# Tuning a nanobody against a MIP18 family-like domain-containing protein

Target sequence: MISKKDVLGELSLVIDPELNINIVDLGLIYDILIDQKKKSVEIVMTLTSPGCPLAIVFDEWVPNAAKKAAGVGEARVNLVWEPVWNPDKISENGKEELGILQ

Starting nanobody, numbered sequentially along its chain: QVQLVESGGGLVQAGASLRLSCAASGSLDSSNILRMGWYRQAPGKQRELVAAIQVRRDRTNYADSVKGRFTISRDRAKNMVYLQMNSLKPEDTAVYYCNFVWLEGGELYVSWGQGTQVTVSS

Backbone model:
Amino acid sequence: MISKKDVLGELSLVIDPELNINIVDLGLIYDILIDQKKKSVEIVMTLTSPGCPLAIVFDEWVPNAAKKAAGVGEARVNLVWEPVWNPDKISENGKEELGILQ
Amino acid sequence: QVQLVESGGGLVQAGASLRLSCAASGSLDSSNILRMGWYRQAPGKQRELVAAIQVRRDRTNYADSVKGRFTISRDRAKNMVYLQMNSLKPEDTAVYYCNFVWLEGGELYVSWGQGTQVTVSS
């Protein structure tokens, strides 16, 4: 069975090359939709800005990472712009890496 | 509107040292800067992080390939970041880019410099 936790674990290894922080810590992953019958996942995610050229890069890197999770046969990115990303979505770890924590 | 300008690159022999500098211009409040960094890109390779400093915590990190040889530092008053590169190897040949990350008005911004060439001959 595909686990959301296992998929998130693999996604945490995907690094935003501009910020050098993983995409889970950046708060870019909004949802992981699992189809256990088809053994597929859909990664609902966003970017830090709408004009970011990394959309093309993540369209390759994110599915490849998700497919490393046990039981995942197919994966794709669903890039969304709602809710709008903001820095409050960054995890405690990400904020520490950026030096935001007080 | 924030422009970053690198300097200090050049052609040197293996074992030599170089010091890169990066200056930010424009209306950038230094209290908004979160992180300053140096990246490099060799021909045919992806850009990689070399060194970074978290400005508010004054915390540094380095790529394994440069630990013990490179040192990142900054001028707190002038929005400048430096990379001291000692014991240079031919493998260090690349275009070096500086990068600033800052937070302003609830938005996260990233600026890059134009790059400075470092060439290390054997």

Every structure and binding effect described here is computed, and none has been measured.

## V101P

Would you expect V101P, in CDR3, to help this binder engage the target?

Result: Yes, it is predicted to help greatly.

The starting nanobody has no reliable modelled position on the target. The mutant has one, with its Pro101 against the target's Leu19 and Leu98. Proline is nonpolar like valine but also restricts the backbone, so it may hold CDR3 in a shape that suits these leucines. This mutant becomes the parent, the design that later changes build on.

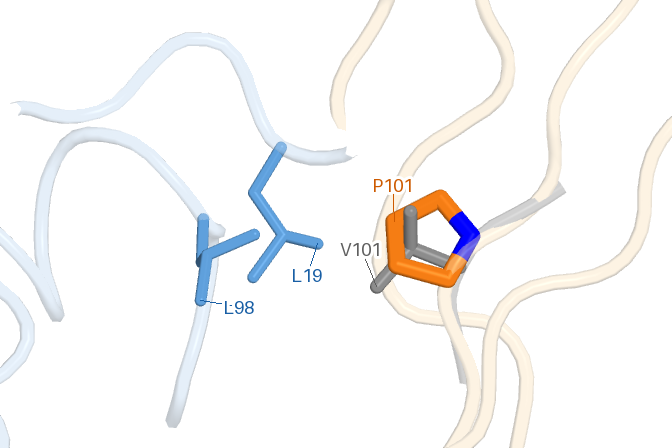
V101P beside the target's Leu19 and Leu98, with the old side chain gray, the new one orange and target residues blue. Each close-up shows one of several predicted models, with close polar atoms joined by dashes; some don't hold up in repeat predictions, and the text doesn't count them.

## L108H

What does L108H, further along CDR3, do to binding?

Result: It sharply weakens predicted binding.

The parent's Leu108 rests on the target's Leu19 and Trp85, whereas the histidine mutant cannot be placed with confidence. A polar ring is probably a poor substitute for leucine on this greasy patch. Leu108 stays.

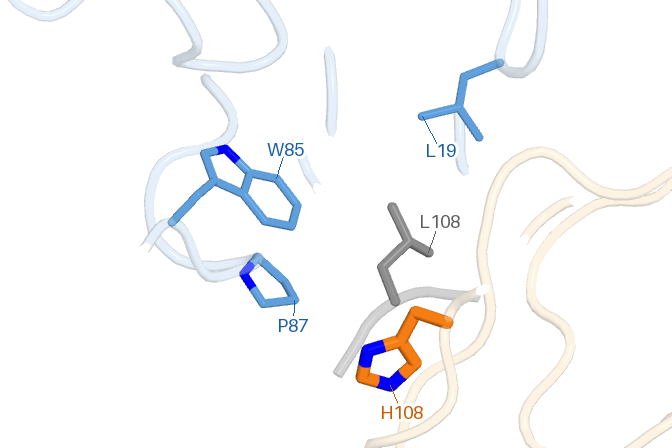
L108H laid onto the parent's pose, near the target's Leu19, Trp85 and Pro87.

## R35K

Should R35K, in CDR1, go into the affinity-maturation round?

Result: No; in the model it undermines binding.

The binder's Arg35 hydrogen-bonds to the backbone of target Leu19, while lysine leans on target Leu98 instead. The binder picks up contacts with the target's Trp61, Gly99 and Ile100, but its Gln54 loses a bond to target Glu97 and its Pro101 leaves Leu98. Positive charge alone seems insufficient: arginine's reach and hydrogen-bonding tip probably matter.

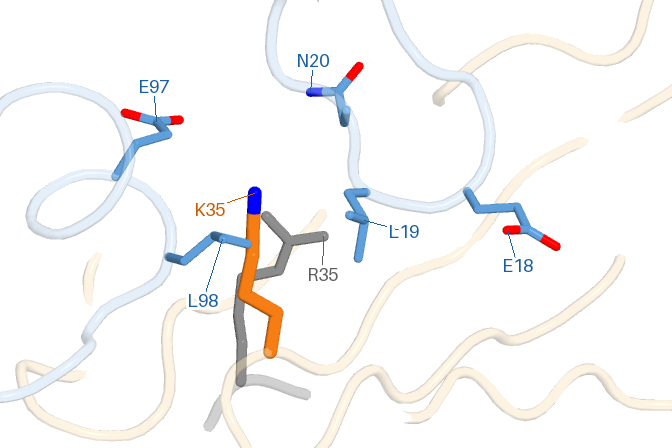
R35K with the target's Glu18, Leu19, Asn20, Glu97 and Leu98.

## L34Y

Would you expect L34Y, also in CDR1, to improve engagement?

Result: No, it should hinder engagement severely.

The parent's Leu34 nestles against the target's Leu98 and Ile100. With tyrosine, no dependable arrangement emerges, perhaps because a bulky, rigid ring cannot fit where leucine does. The parent keeps Leu34.

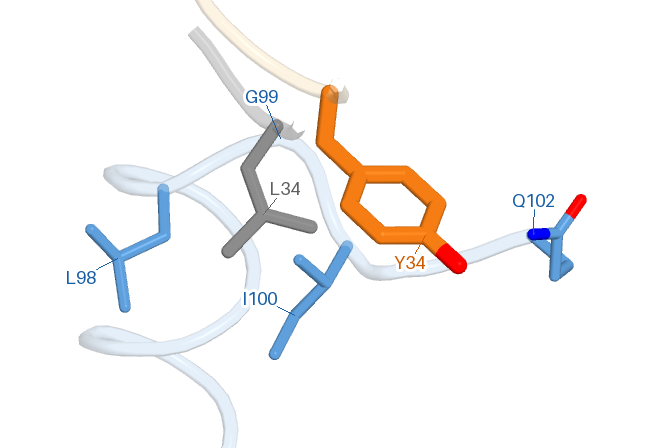
L34Y next to the target's Leu98, Gly99, Ile100 and Gln102.

## R56L

How does R56L, in CDR2, affect binding?

Result: Predicted binding weakens.

Either side chain lies against target Leu101. Elsewhere, the binder's Gln46 meets target Trp61, and its Gln54 loses the hydrogen bond to the backbone of target Glu97. That loss may contribute, as may removing a positive charge from an interface with an acidic stretch. The change is dropped.

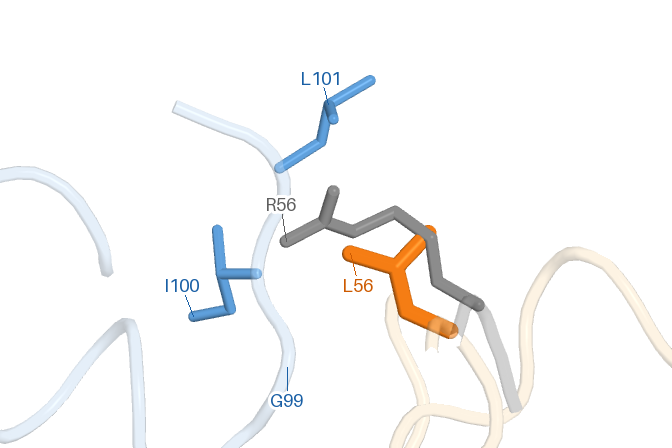
R56L alongside the target's Gly99, Ile100 and Leu101.

## Q54N + P101V + W102Y + E107Q

Do Q54N + P101V + W102Y + E107Q belong in the maturation round?

Result: No; together they seem to undermine predicted binding badly.

The mutant has no trustworthy placement. In the parent, CDR2's Gln54 bonds to the backbone of target Glu96 and Glu97 and touches Gly99, a reach that the shorter asparagine may lack. The binder's Trp102 and Glu107 have no lasting contacts to lose. Undoing the helpful Pro101 is an obvious suspect, though this mutant cannot separate the effects.

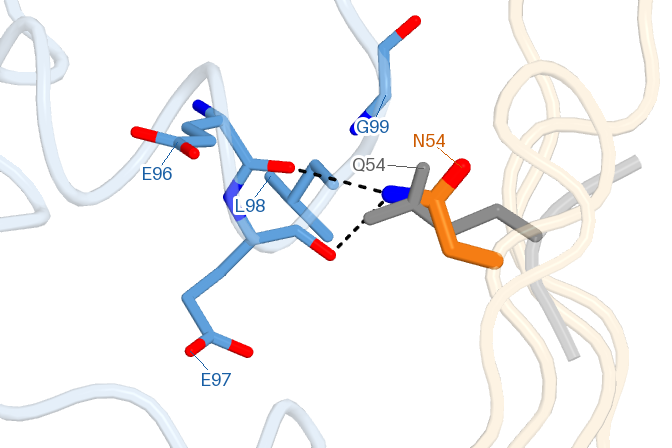
The Q54N change with the target's Glu96, Glu97, Leu98 and Gly99.

## L34F + N99S + P101E + L103T

Would you expect L34F + N99S + P101E + L103T to help the binder engage?

Result: No, the set is expected to be a major hindrance.

Again the complex is too uncertain to read. The changes replace the binder's Leu34 and Pro101, which meet hydrophobic target residues, its Asn99, which bonds to the backbone of target Glu18, and its Leu103, which sits on target Pro87. A charge beside leucines looks unfavorable, but no single change can be blamed. The parent stands.

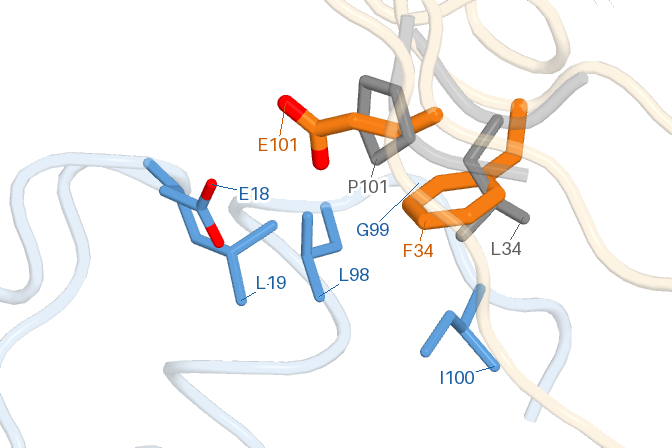
P101E and L34F laid onto the parent's pose, with the target's Glu18, Leu19, Leu98, Gly99 and Ile100.

## E107G

What does E107G, in CDR3, do to binding?

Result: It strengthens predicted binding.

The binder's Glu107 makes no persistent contact, and glycine only grazes the target's Thr48 and Trp85. The telling difference is next door: the binder's Leu108 now hydrogen-bonds to Thr48, including backbone to backbone. Its Gln54 also settles on target Leu98. Glycine's small size and flexibility plausibly let the loop draw closer, and shedding a negative charge may help. This is the new parent.

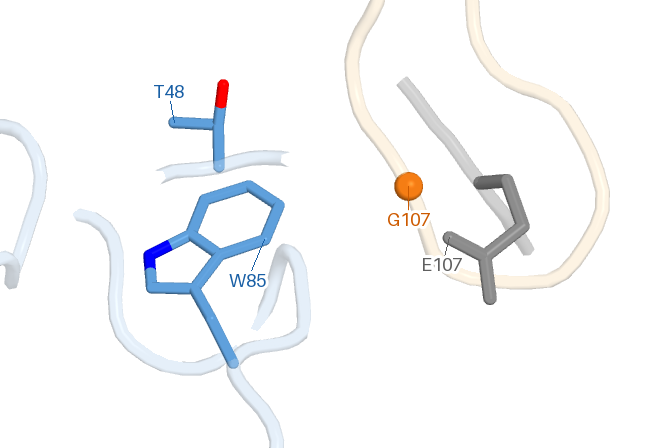
E107G near the target's Thr48 and Trp85.

## L108V

Should L108V be taken into affinity maturation?

Result: No; it appears to reduce modelled binding.

Valine keeps the contacts with target Leu19 and Trp85 and the hydrogen bonding to Thr48, and even adds a bond to Ser49. However, it no longer packs against Thr48. Meanwhile, target Leu98 gains the binder's Leu34 as a neighbor and loses its Gln54. Leucine's extra length probably fills this site better.

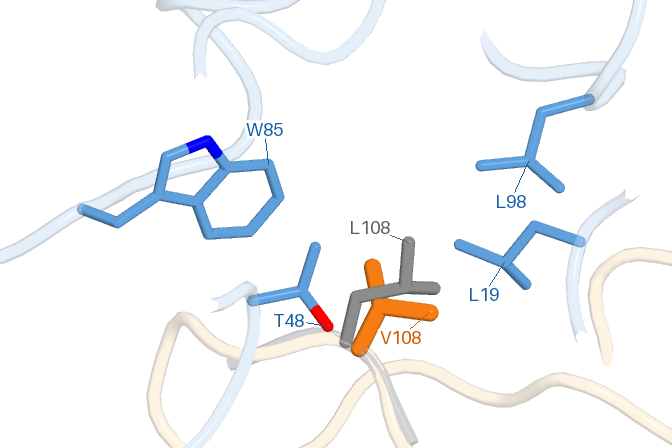
L108V among the target's Leu19, Thr48, Trp85 and Leu98.

## D29S

Would you expect D29S, in CDR1, to aid engagement?

Result: No, predicted engagement is essentially unaffected.

Neither aspartate nor serine holds a contact with the target, which likely explains the indifference. The parent retains Asp29.

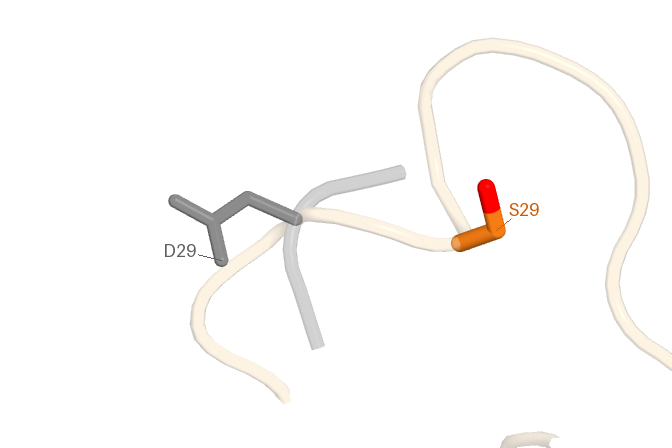
D29S with the old binder laid onto the new pose and no target residue close enough to draw.

## S31N + R59K + W102Y + E104R

What do S31N + R59K + W102Y + E104R do to binding?

Result: Together they strengthen predicted binding.

In CDR2, the binder's Lys59 preserves the salt bridge that Arg59 makes with target Glu96. Binder positions 31, 102 and 104 have no stable contact before or after, so the contacts do not explain the gain. E104R makes the binder more positive, which could suit this acidic target, but no change is tested alone. All four pass into the new parent.

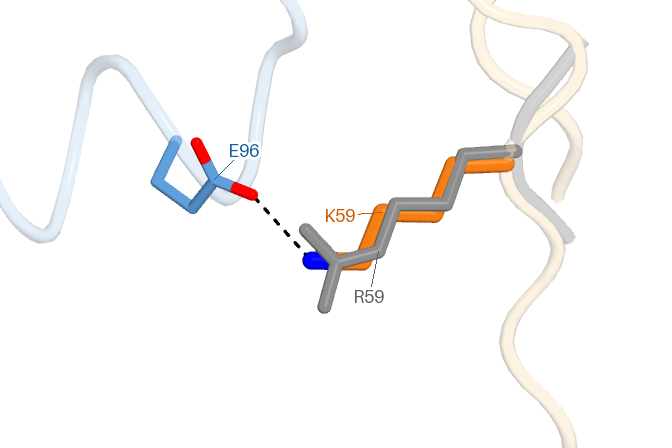
The R59K change beside the target's Glu96.

## R35E

Is R35E one for the maturation round?

Result: No; it is predicted to damage binding heavily.

The binder's Arg35 donates a hydrogen bond to the backbone of target Leu19. Glutamate cannot do that, and it brings negative charge near the target's Glu18 and Glu97. Either could explain why the mutant finds no convincing position. Arg35 remains.

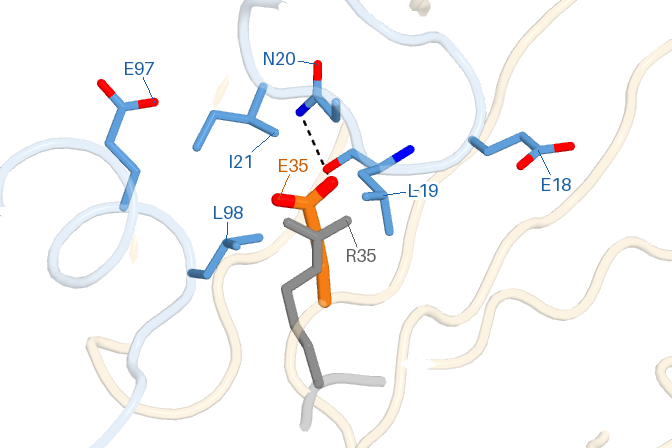
R35E with the target's Glu18, Leu19, Asn20, Ile21, Glu97 and Leu98.

## R56N + G107S + L108I + Y109D

Would you expect R56N + G107S + L108I + Y109D to help engagement?

Result: No, the combination should hinder it considerably.

The binder's Asn56 stays on target Leu101 and adds a backbone bond to Gly99, while its Ser107 touches target Ser49. Its Asp109 hydrogen-bonds to Ser49, where Tyr109 used to pack. Like valine, Ile108 keeps the hydrogen bonding to target Thr48 but loses the packing. Individual effects are unresolved, yet new hydrogen bonds clearly do not guarantee a better prediction. None is kept.

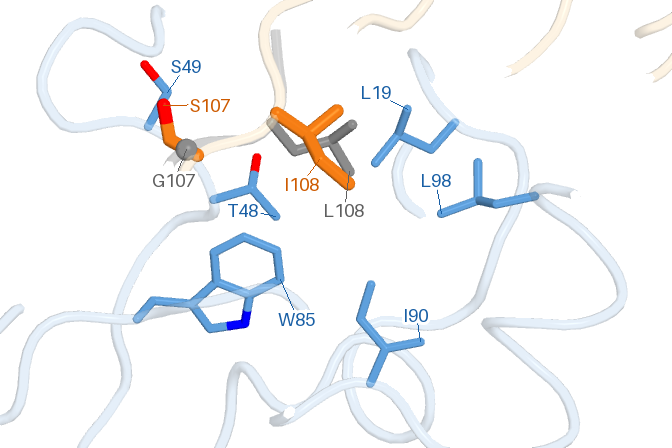
L108I and G107S with the target's Leu19, Thr48, Ser49, Trp85, Ile90 and Leu98.

## V110A

What does V110A, in CDR3, do to binding?

Result: Computed binding weakens.

The binder's Val110 covers target Glu18 and Leu19, but alanine reaches only Glu18. The framework's Tyr39 and Leu49 let go of target Glu18 and Asn20, and the binder's Gln54 leaves target Leu98. New contacts from the binder's Arg35, Pro101 and Trp112 apparently fail to compensate. Alanine seems too small, so Val110 stays.

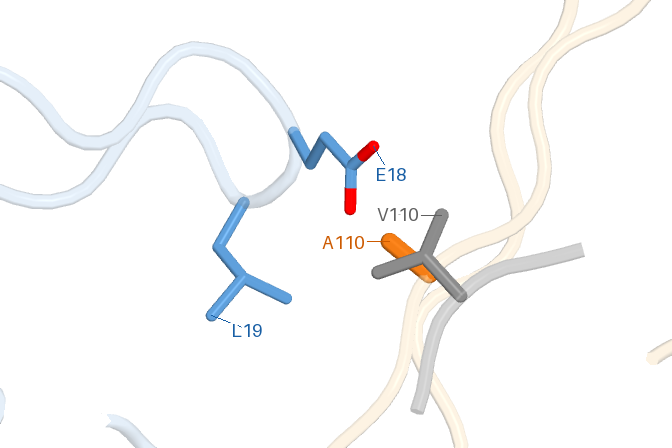
V110A against the target's Glu18 and Leu19.

## R35F

Should R35F go forward for maturation?

Result: No; it seems to undermine modelled binding severely.

Phenylalanine lies against the target's Glu18 and Leu19 but cannot form arginine's bond to the Leu19 backbone, and the nanobody docks differently. Lysine, glutamate and phenylalanine all lose that bond or any reliable placement, suggesting that the binder's Arg35 helps fix its orientation.

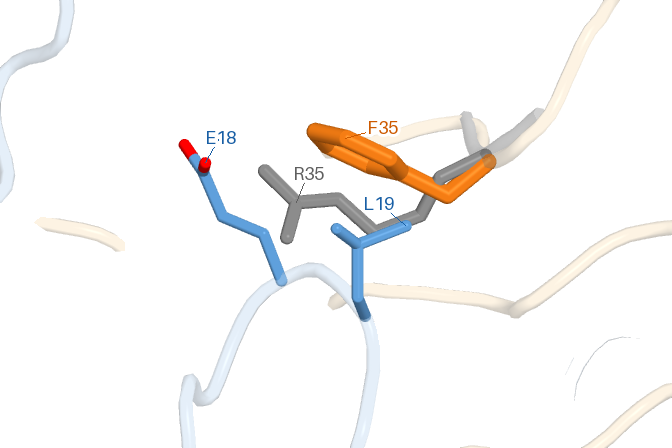
R35F with the old binder laid onto the new pose, near the target's Glu18 and Leu19.

## V110L

Would you expect V110L to help this binder engage the target?

Result: No, it is predicted to hinder engagement greatly.

Leucine still touches target Glu18 and Leu19. However, the binder's Leu108 loses its packing and part of its hydrogen bonding with target Thr48, and its Gln54 slips off target Leu98. The larger side chain may push CDR3 out of place. With alanine also falling short, valine looks like the best size tried.

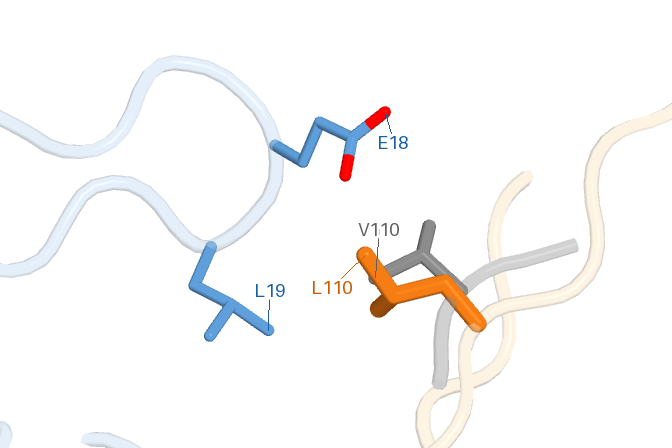
V110L beside the target's Glu18 and Leu19.

## The resulting design

The best design carries S31N + R59K + V101P + W102Y + E104R + E107G. It has a confidently modelled interface and is predicted to bind far better than the starting nanobody.

Final sequence: QVQLVESGGGLVQAGASLRLSCAASGSLDSNNILRMGWYRQAPGKQRELVAAIQVRRDKTNYADSVKGRFTISRDRAKNMVYLQMNSLKPEDTAVYYCNFPYLRGGGLYVSWGQGTQVTVSS

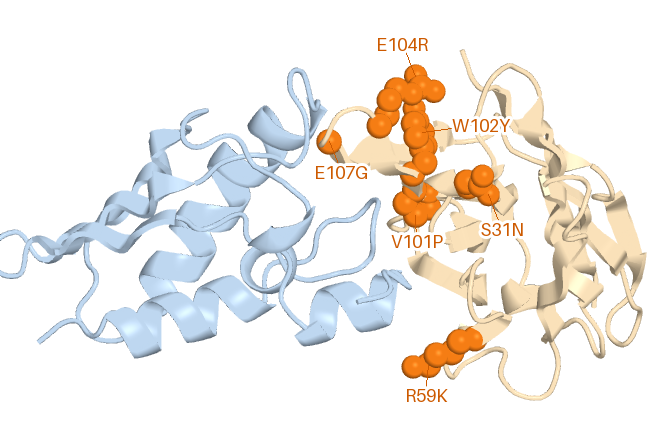
The whole final complex, with the target pale blue, the binder pale orange and side chains that differ from the start as orange spheres.

## What this target wants from a binder

The predictions favor a close fit around the target's Glu18–Asn20 loop. Binder Pro101, Leu108 and Val110 supply nonpolar contact with Leu19, while Arg35 bonds to its backbone. Binder Tyr39, Asn99 and Trp112 hydrogen-bond to Glu18, and Leu49 rests on Asn20.

Near the target's Thr48 and Trp85, the models prefer glycine at binder position 107 and leucine at 108, which combines packing with backbone hydrogen bonds. The binder's Tyr109 and Leu103 extend the contact to target Ser49 and Pro87.

Along the target's Glu96–Leu101 stretch, the favored design uses Leu34 against Ile100, Gln54 for a backbone bond, Arg56 against Leu101, and positive side chains at 57 and 59 to pair with Glu96.

The predictions argue against replacing the binder's Arg35, even with lysine, and against aromatic bulk at 34, leucine at 56, histidine or β-branched residues at 108, and shrinking or enlarging Val110.